Side-chain chemistry of a nanobody interface with a nuclear transport factor 2 family protein

A surface that mixes aromatic and aliphatic side chains with acids and amides poses a double problem: a binder must cover the nonpolar groups without leaving the polar ones deprived of both water and partners. The site considered here, on a nuclear transport factor 2 family protein from Bacteroidota, is of this kind, and the binder is a nanobody.

Target sequence: MTNKLITTAYNAFNARDIDAALATMTPNVRWPKAWEGDFVTGYDEIRDYWTRQWSEINPKVDPETITQLPNGRTEVTVHQVVKDLAGSIVFDGYVKHIFTITDNRIAAMEIAQIPENADL

Starting nanobody: QVQLQESGGGLVQAGGSLTLSCAVSGLKFRFYTMGWFRQAPGKEREFVAAIDLYGGFTYYTDSVKGRFTISRDNAKNTVFLQMNSLKPEDTAVYYCAAVRSRGRGYYFDESEYDYWGQGTQVTVSS

Structure prediction before any mutation:
């Protein structure tokens, strides 16, 4: 069920369906502002942040693997492509999203880098 | 007109710390990857660190990992390099550089960067 919850959240985000995305989250969810920095808390702040974000950039976030961590959290490897509104790519990379799930809802997310290969 | 202006260089003893700053004007800072490069006497300029626009992702050359920290303040259009546990081999002219963010795998290559500062000297004495 955790995998379906997480994929529902990504599908809703990519569809710009804020209500569907927030329905996967707890009311006091802690969410990183990848575009702006720092964190937001709760539904109203996420809605405001995503609305601002989408006025400047057009991100697409594709989960590729979902792995349970030893500490009970869930790690997702995500291919993320971000374009500006003119369609130019401003980010294309793999990142890790670390989810904390409470009562079958997303309670927190944090972003972690995938370690760089030394040869790159 | 785009300008990158480094500051904060100087003379410091081994084991010491120094913070470099780079003030940026004339570009939409939030859309840019910022990097630090350095050139020691008689050597080629080399990558030190970079910070991406999205998520604040940071990248470091191996010799500075755990000692140097790159950060940015988008409200002030400024990028920083905090250098701790400095060694004599860190002695170099340090350059700030900027490139419009795109794709992946480009941040370490100096030829990908479009805008450069004049450099600031860091000298680490034994």
């Amino acid at each position: 069920m955790t995998n379906k919850l997480i994929t529902t959240a990504y599908n809703a985000f990519n569809a710009r369906d804020i209500d569907a995305a927030l329905a996967t989250m707890t009311p006091n969810v802690r969410w990183p502002k990848a575009w702006e920095g720092d964190f937001v808390t709760g539904y109203d702040e996420i809605r405001d942040y995503w609305t601002r974000q989408w006025s400047e950039i057009n991100p697409k976030v594709d989960p590729e693997t979902i792995t349970q961590l030893p500490n009970g959290r869930t790690e997702v490897t995500v291919h993320q492509v971000v374009k500006d509104l003119a369609g130019s790519i401003v980010f294309d990379g793999y990142v890790k999203h670390i989810f904390t799930i409470t009562d079958n809802r997303i309670a927190a997310m944090e972003i972690a880098q995938i370690p760089e290969n030394a040869d790159l | 007109q785009v300008q990158l202006q480094e500051s904060g260089g100087g003379l410091v003893q081994a084991g010491g710390s120094l913070t470099l700053s780079c003030a940026v004007s004339g570009l939409k800072f939030r859309f840019y990857t910022m990097g630090w490069f350095r050139q020691a006497p008689g050597k080629e300029r080399e990558f030190v660190a970079a910070i991406d626009l999205y998520g604040g992702f940071t990248y470091y050359t191996d010799s500075v990992k755990g000692r140097f920290t790159i950060s940015r303040d988008n409200a002030k259009n400024t990028v920083f390099l905090q250098m701790n546990s400095l060694k004599p081999e860190d002695t170099a002219v340090y350059y700030c550089a900027a490139v419009r963010s795109r794709g992946r795998g480009y941040y370490f290559d100096e030829s990908e960067y479009d805008y450069w500062g004049q450099g600031t000297q860091v000298t680490v004495s034994s």

All structures and outcomes below are computed rather than measured. Numbering runs sequentially along each chain, not by an antibody scheme. Each trial makes several substitutions in the parent, the best design so far, and is compared with it.

In the starting model, the binder's CDR2 loop places Y54 against target A34, W35, I57, Q80, V82 and F91, with hydrogen bonds to Q53 and Q80. Binder F57 covers target F91, V95, I111 and Q113. From CDR1, R30 and F31 lie against target W35, while R100 of CDR3 forms a salt bridge with target D84.

In the first trial, the predicted verdict on L53E, Y59L and S101F is much worse binding. In the parent, L53 rests on target W35 and V90, S101 also meets V90, and Y59 grazes target Q113 and E116. The variant cannot be placed reliably, so its contacts are unknown. A carboxylate beside nonpolar groups may be costly, as may the added bulk of phenylalanine.

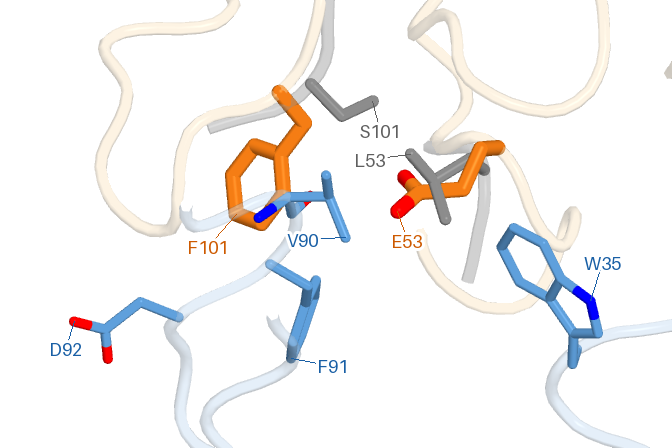
L53E and S101F are laid onto the parent's pose near target W35, V90 and F91, with old side chains gray, new ones orange and target residues blue. In every panel, a dashed line is a polar contact in that particular model; some don't hold up in repeat predictions, and the text doesn't count them.

For D52S, Y54R and S101K, the predicted outcome is a large loss of affinity. Binder D52 only brushes target F91, but the other substitutions put positive charges where Y54 and S101 meet largely nonpolar surface. That mismatch is a plausible cause, although no dependable pose is available to support it.

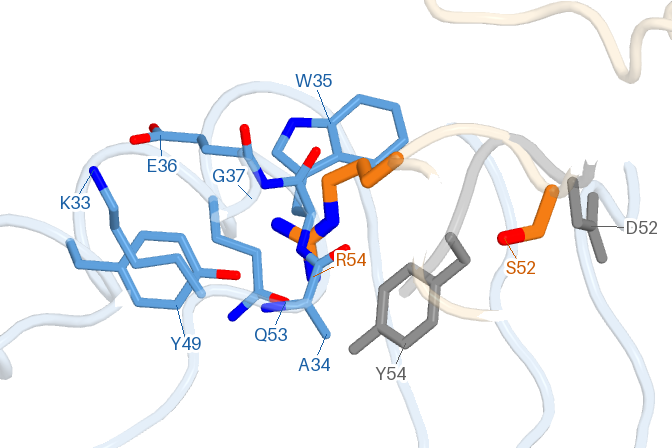
Y54R and D52S are laid onto the parent's pose near target A34, W35 and Q53.

The binder bearing L53T and Y107H is predicted to engage the target more tightly than the parent does. The smaller T53 keeps contact with target W35 but gives up V90. Where Y107 scarcely reaches target L120, H107 hydrogen-bonds to target E116 through both side chain and backbone, which may account for the gain. The pose also shifts: binder K28 pairs with target D84, and Y54 trades target V82 and F91 for V95 and a hydrogen bond to H97. Both substitutions are carried forward.

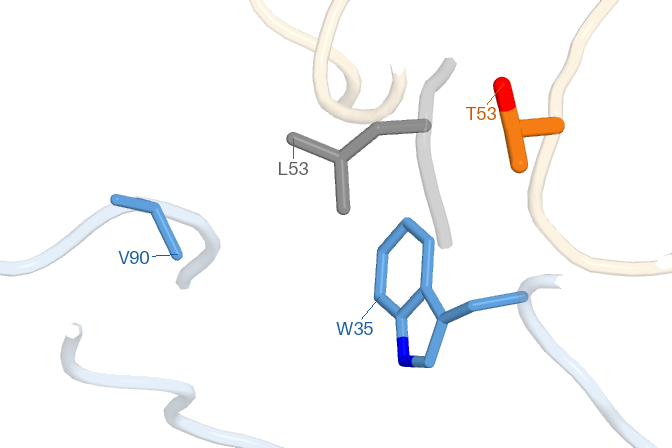
L53T is shown with target W35 and V90.

The next trial examines F31D, G55L and G105D, and the prediction is sharply reduced binding. The parent's F31 lies on target W35, I57, V82 and V90, its G55 makes a backbone hydrogen bond to target A34, and its G105 just reaches target E116. Without a trustworthy pose for the variant, the loss cannot be assigned among these positions.

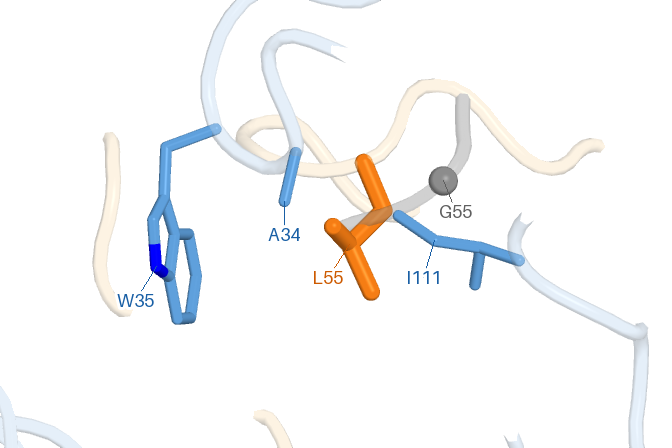
G55L is laid onto the parent's pose near target A34, W35 and I111.

The F31D and T53I variant loses much of its predicted affinity. Isoleucine replaces a threonine that touches target W35, and aspartate replaces the ring covering W35 and its nonpolar neighbours. No convincing complex emerges. This particular parent may depend on the F31 packing, but F31D is not tested alone.

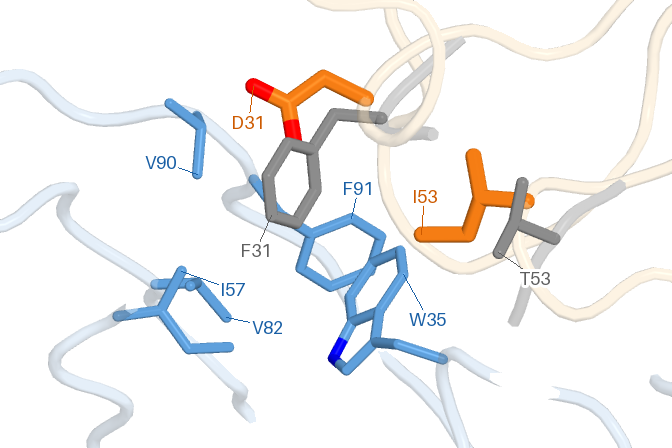
F31D and T53I are laid onto the parent's pose near target W35, I57, V82 and V90.

Owing to R30F, F31L and F57W, the modelled complex weakens greatly. R30F removes the charge that pairs with target E56, F31L reshapes a nonpolar contact, and F57W enlarges the ring lying against target I111, A112 and Q113. Any of these could matter, and the new geometry is too uncertain to distinguish them.

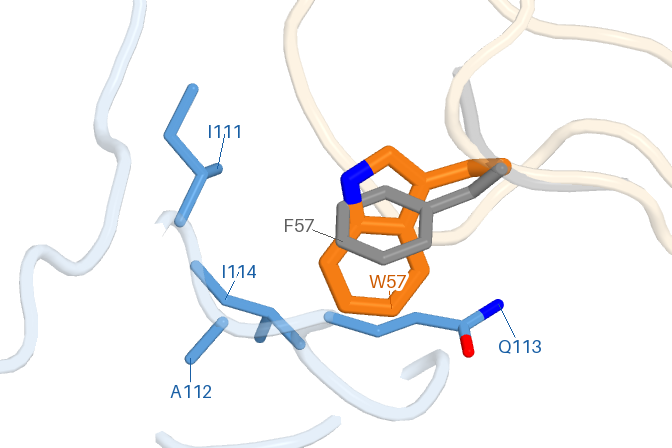
F57W is laid onto the parent's pose near target I111, A112 and Q113.

The computed verdict on D52I, Y59F and G105D is improved binding. Binder D52 has no lasting partner, whereas I52 rests against target F91, a pairing that probably helps by burying nonpolar surface. F59 gives up the tyrosine's hydrogen bond and packing with target Q113 and lies against E116. D105 makes no persistent contact. As the pose shifts, binder R30 regains target W35 and Y54 gains target I57, while the K28 salt bridge and the Y54 contacts with V95 and H97 disappear. This variant becomes the parent.

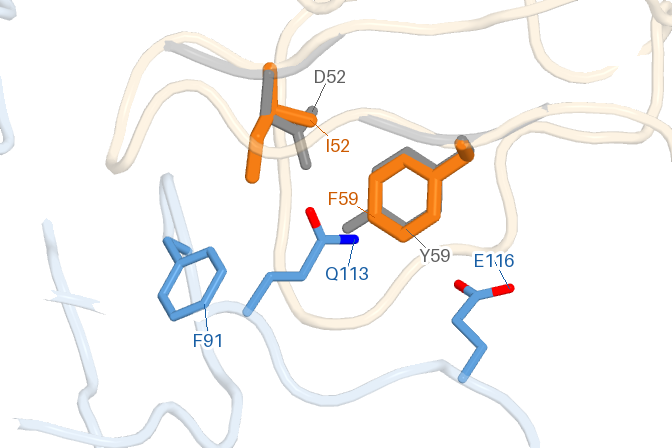
Y59F and D52I are shown with target F91, Q113 and E116, with the old binder laid onto the new pose.

For G55V, F59R and R102V, the expected outcome is a large drop in affinity. V55 touches target F91 but lacks the glycine's backbone hydrogen bond to target A34, and V102 loses the arginine's faint contact with target I89 and V90. Binder Y54 also stops packing against target Q80. R59 adds a salt bridge to target E116, which is evidently not enough to rescue the combination.

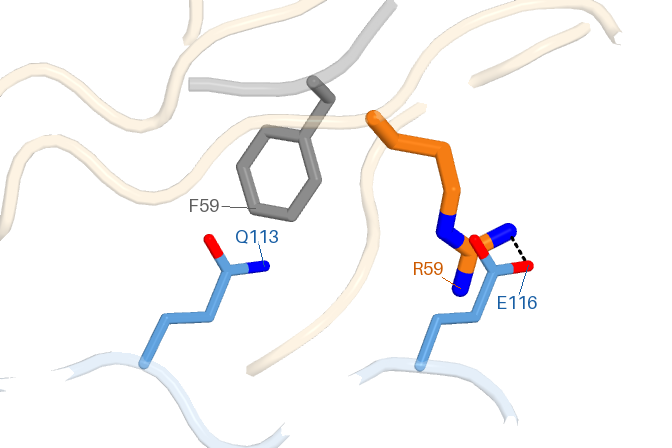
F59R is shown with target Q113 and E116.

The binder bearing F31D, T53I and G55L is modelled as holding the target more tightly than the parent does. L55 exchanges the glycine's hydrogen bond for packing across target A34, F91, V95 and I111. I53 only skims target W35, and D31 abandons the phenylalanine's packing to sit near the like charge of target D84. In the shifted pose, binder Y54 leaves target Q80 and gains V90, while framework residues R72 and N74 hydrogen-bond to the backbone of target W35. These new contacts plausibly outweigh the losses, and all three substitutions are kept. Each appears in an unsuccessful trial above, so their value seems to depend on the surrounding sequence and pose.

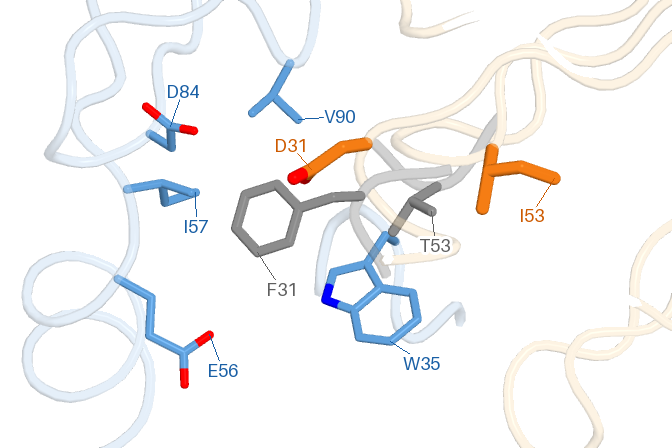
F31D and T53I are shown with target W35, I57, D84 and V90.

Turning to I52W, I53L and F57R, the calculation points to far weaker binding. The parent's I53 contributes little contact, but I52 and F57 both meet target F91, and F57 extends over V95, I111, A112 and Q113. The variant finds no reliable placement. Crowding by tryptophan and a charge on the nonpolar strands are both possible causes.

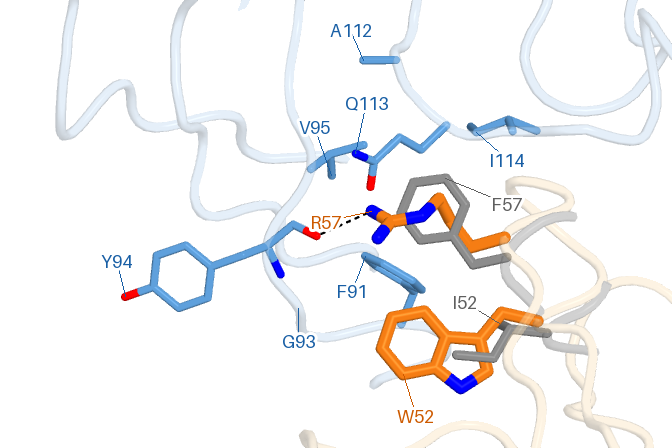
F57R and I52W are shown with target F91, V95, A112 and Q113.

The D31L, Y32F and F57R variant suffers a large loss of predicted affinity. D31L removes an acid close to target D84, and binder Y32 has no regular contact to lose. Although the new contacts are unresolved, the recurrence of F57R suggests that arginine is a poor replacement for the ring on target F91, V95 and I111.

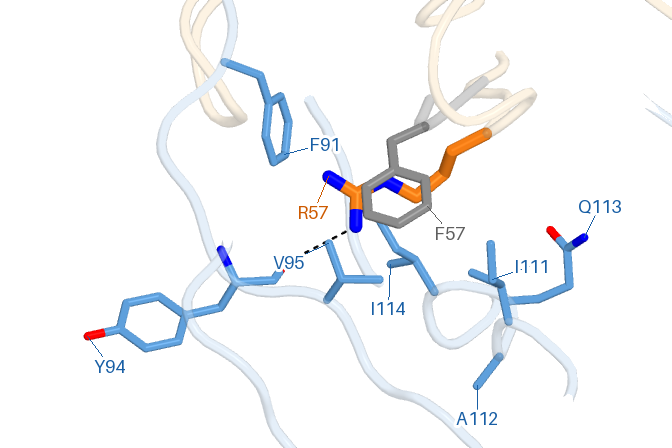
F57R is shown with target F91, V95, I111 and Q113.

With Y54F, L55G and F57Y, the complex is predicted to weaken severely. Glycine deletes the leucine side chain that spans target A34, F91, V95 and I111, while the other substitutions remove a hydroxyl from one contacting ring and add one to another. Lost leucine packing is a reasonable explanation, but there is no credible pose and the hydroxyl effects cannot be separated.

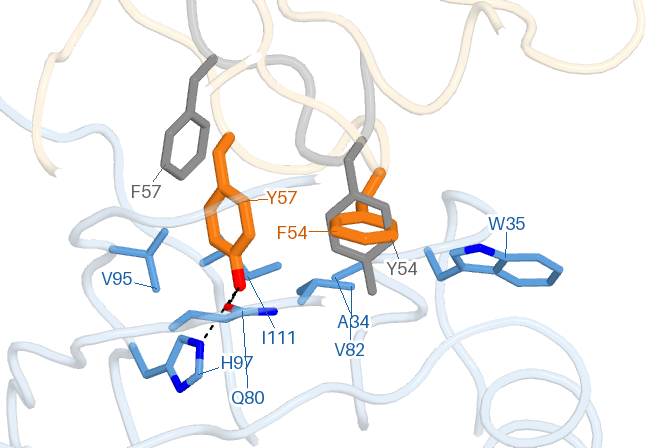
Y54F and F57Y are shown with target A34, W35, V82, V95 and I111.

The predicted verdict on D31L, F59Y and Y113F is much poorer binding. L31 replaces the like-charge approach to target D84 with packing on V90. Y59 leaves target E116 and hardly reaches Q113, and binder position 113 has no stable contact in either form. Elsewhere, binder L55 loses target A34 and I111, and R72 loses its bond to target W35, although binder R30, Y54 and R104 gain hydrogen bonds. These mixed changes do not clearly explain so large a decline.

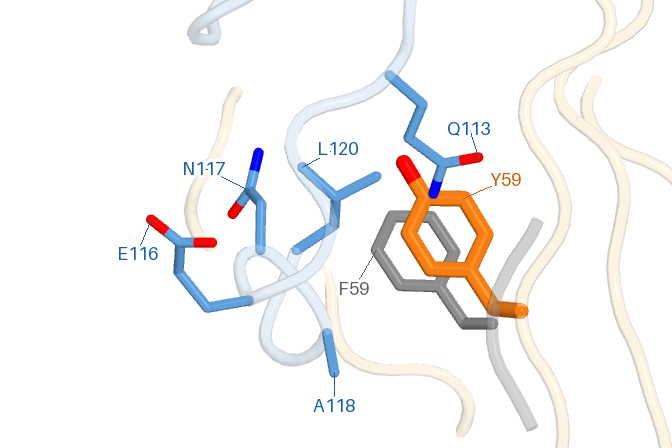
F59Y is shown with target Q113, E116 and N117.

For Y54R and F108L, the computed outcome is a steep loss of affinity. Binder Y54 contacts target A34, W35, I57, V82, V90 and F91, of which R54 retains only I57. The pose shifts, and binder L55 moves from target A34 toward I57, V82 and V90. Since neither F108 nor L108 holds a target contact, loss of the tyrosine is the likelier cause.

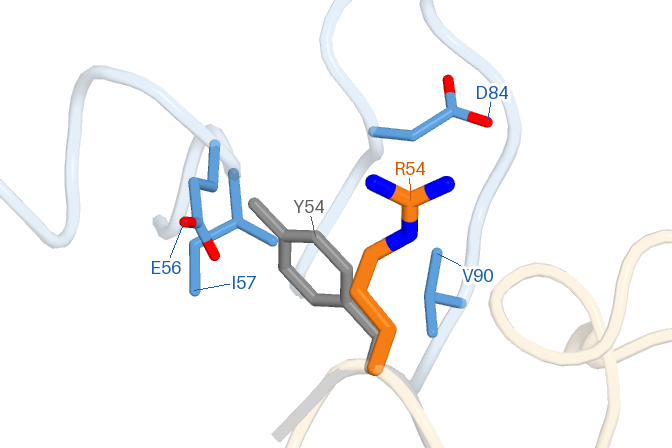
Y54R is shown with target E56, I57, D84 and V90, with the old binder laid onto the new pose.

The binder bearing Y54G and F108H is expected to engage the target far less tightly than the parent does. Glycine offers nothing in place of the tyrosine's broad packing, and no dependable pose results. This again implicates Y54, though an indirect effect of replacing binder F108 remains possible.

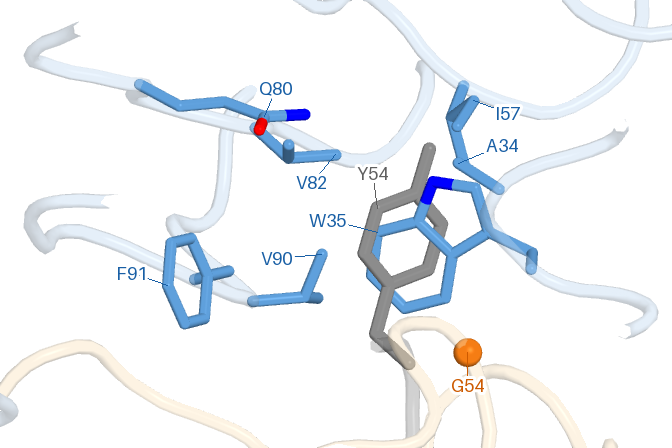
Y54G is shown with target A34, W35, I57, V82, V90 and F91.

The best design overall is thus the one from the ninth trial. It carries F31D, D52I, L53I, G55L, Y59F, G105D and Y107H relative to the start, is predicted to bind far better, and has a confidently modelled interface.

Final nanobody: QVQLQESGGGLVQAGGSLTLSCAVSGLKFRDYTMGWFRQAPGKEREFVAAIIIYLGFTFYTDSVKGRFTISRDNAKNTVFLQMNSLKPEDTAVYYCAAVRSRGRDYHFDESEYDYWGQGTQVTVSS

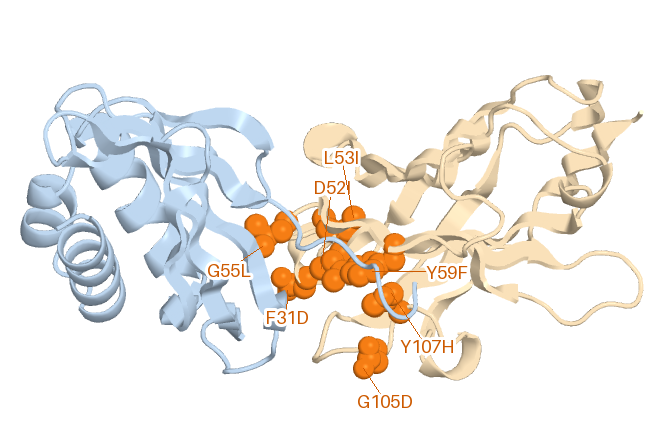
The whole final complex is shown with the target pale blue, the binder pale orange and the side chains that differ from the start as orange spheres.

The predictions favor a binder whose CDR2 presents a broad nonpolar face. This means tyrosine at 54 against target W35 and its neighbours, phenylalanine at 57 over target F91, V95 and I111, and aliphatic side chains at 52 and 55 around F91, with phenylalanine at 59 beside target E116. Polar contacts surround this core in the favored model: binder R30 and R100 pair with target E56 and D84, binder R72 and N74 bond to the W35 backbone, and the backbone of binder T58 bonds to target Q113.

The predictions disfavor combinations that put arginine at binder position 54 or 57, or that strip Y54 or L55 down to glycine. They also caution against trading core contacts for a peripheral salt bridge or for relief of one repulsion. Because every substitution is tested alongside others, these preferences apply most securely to the CDR2 face as a whole.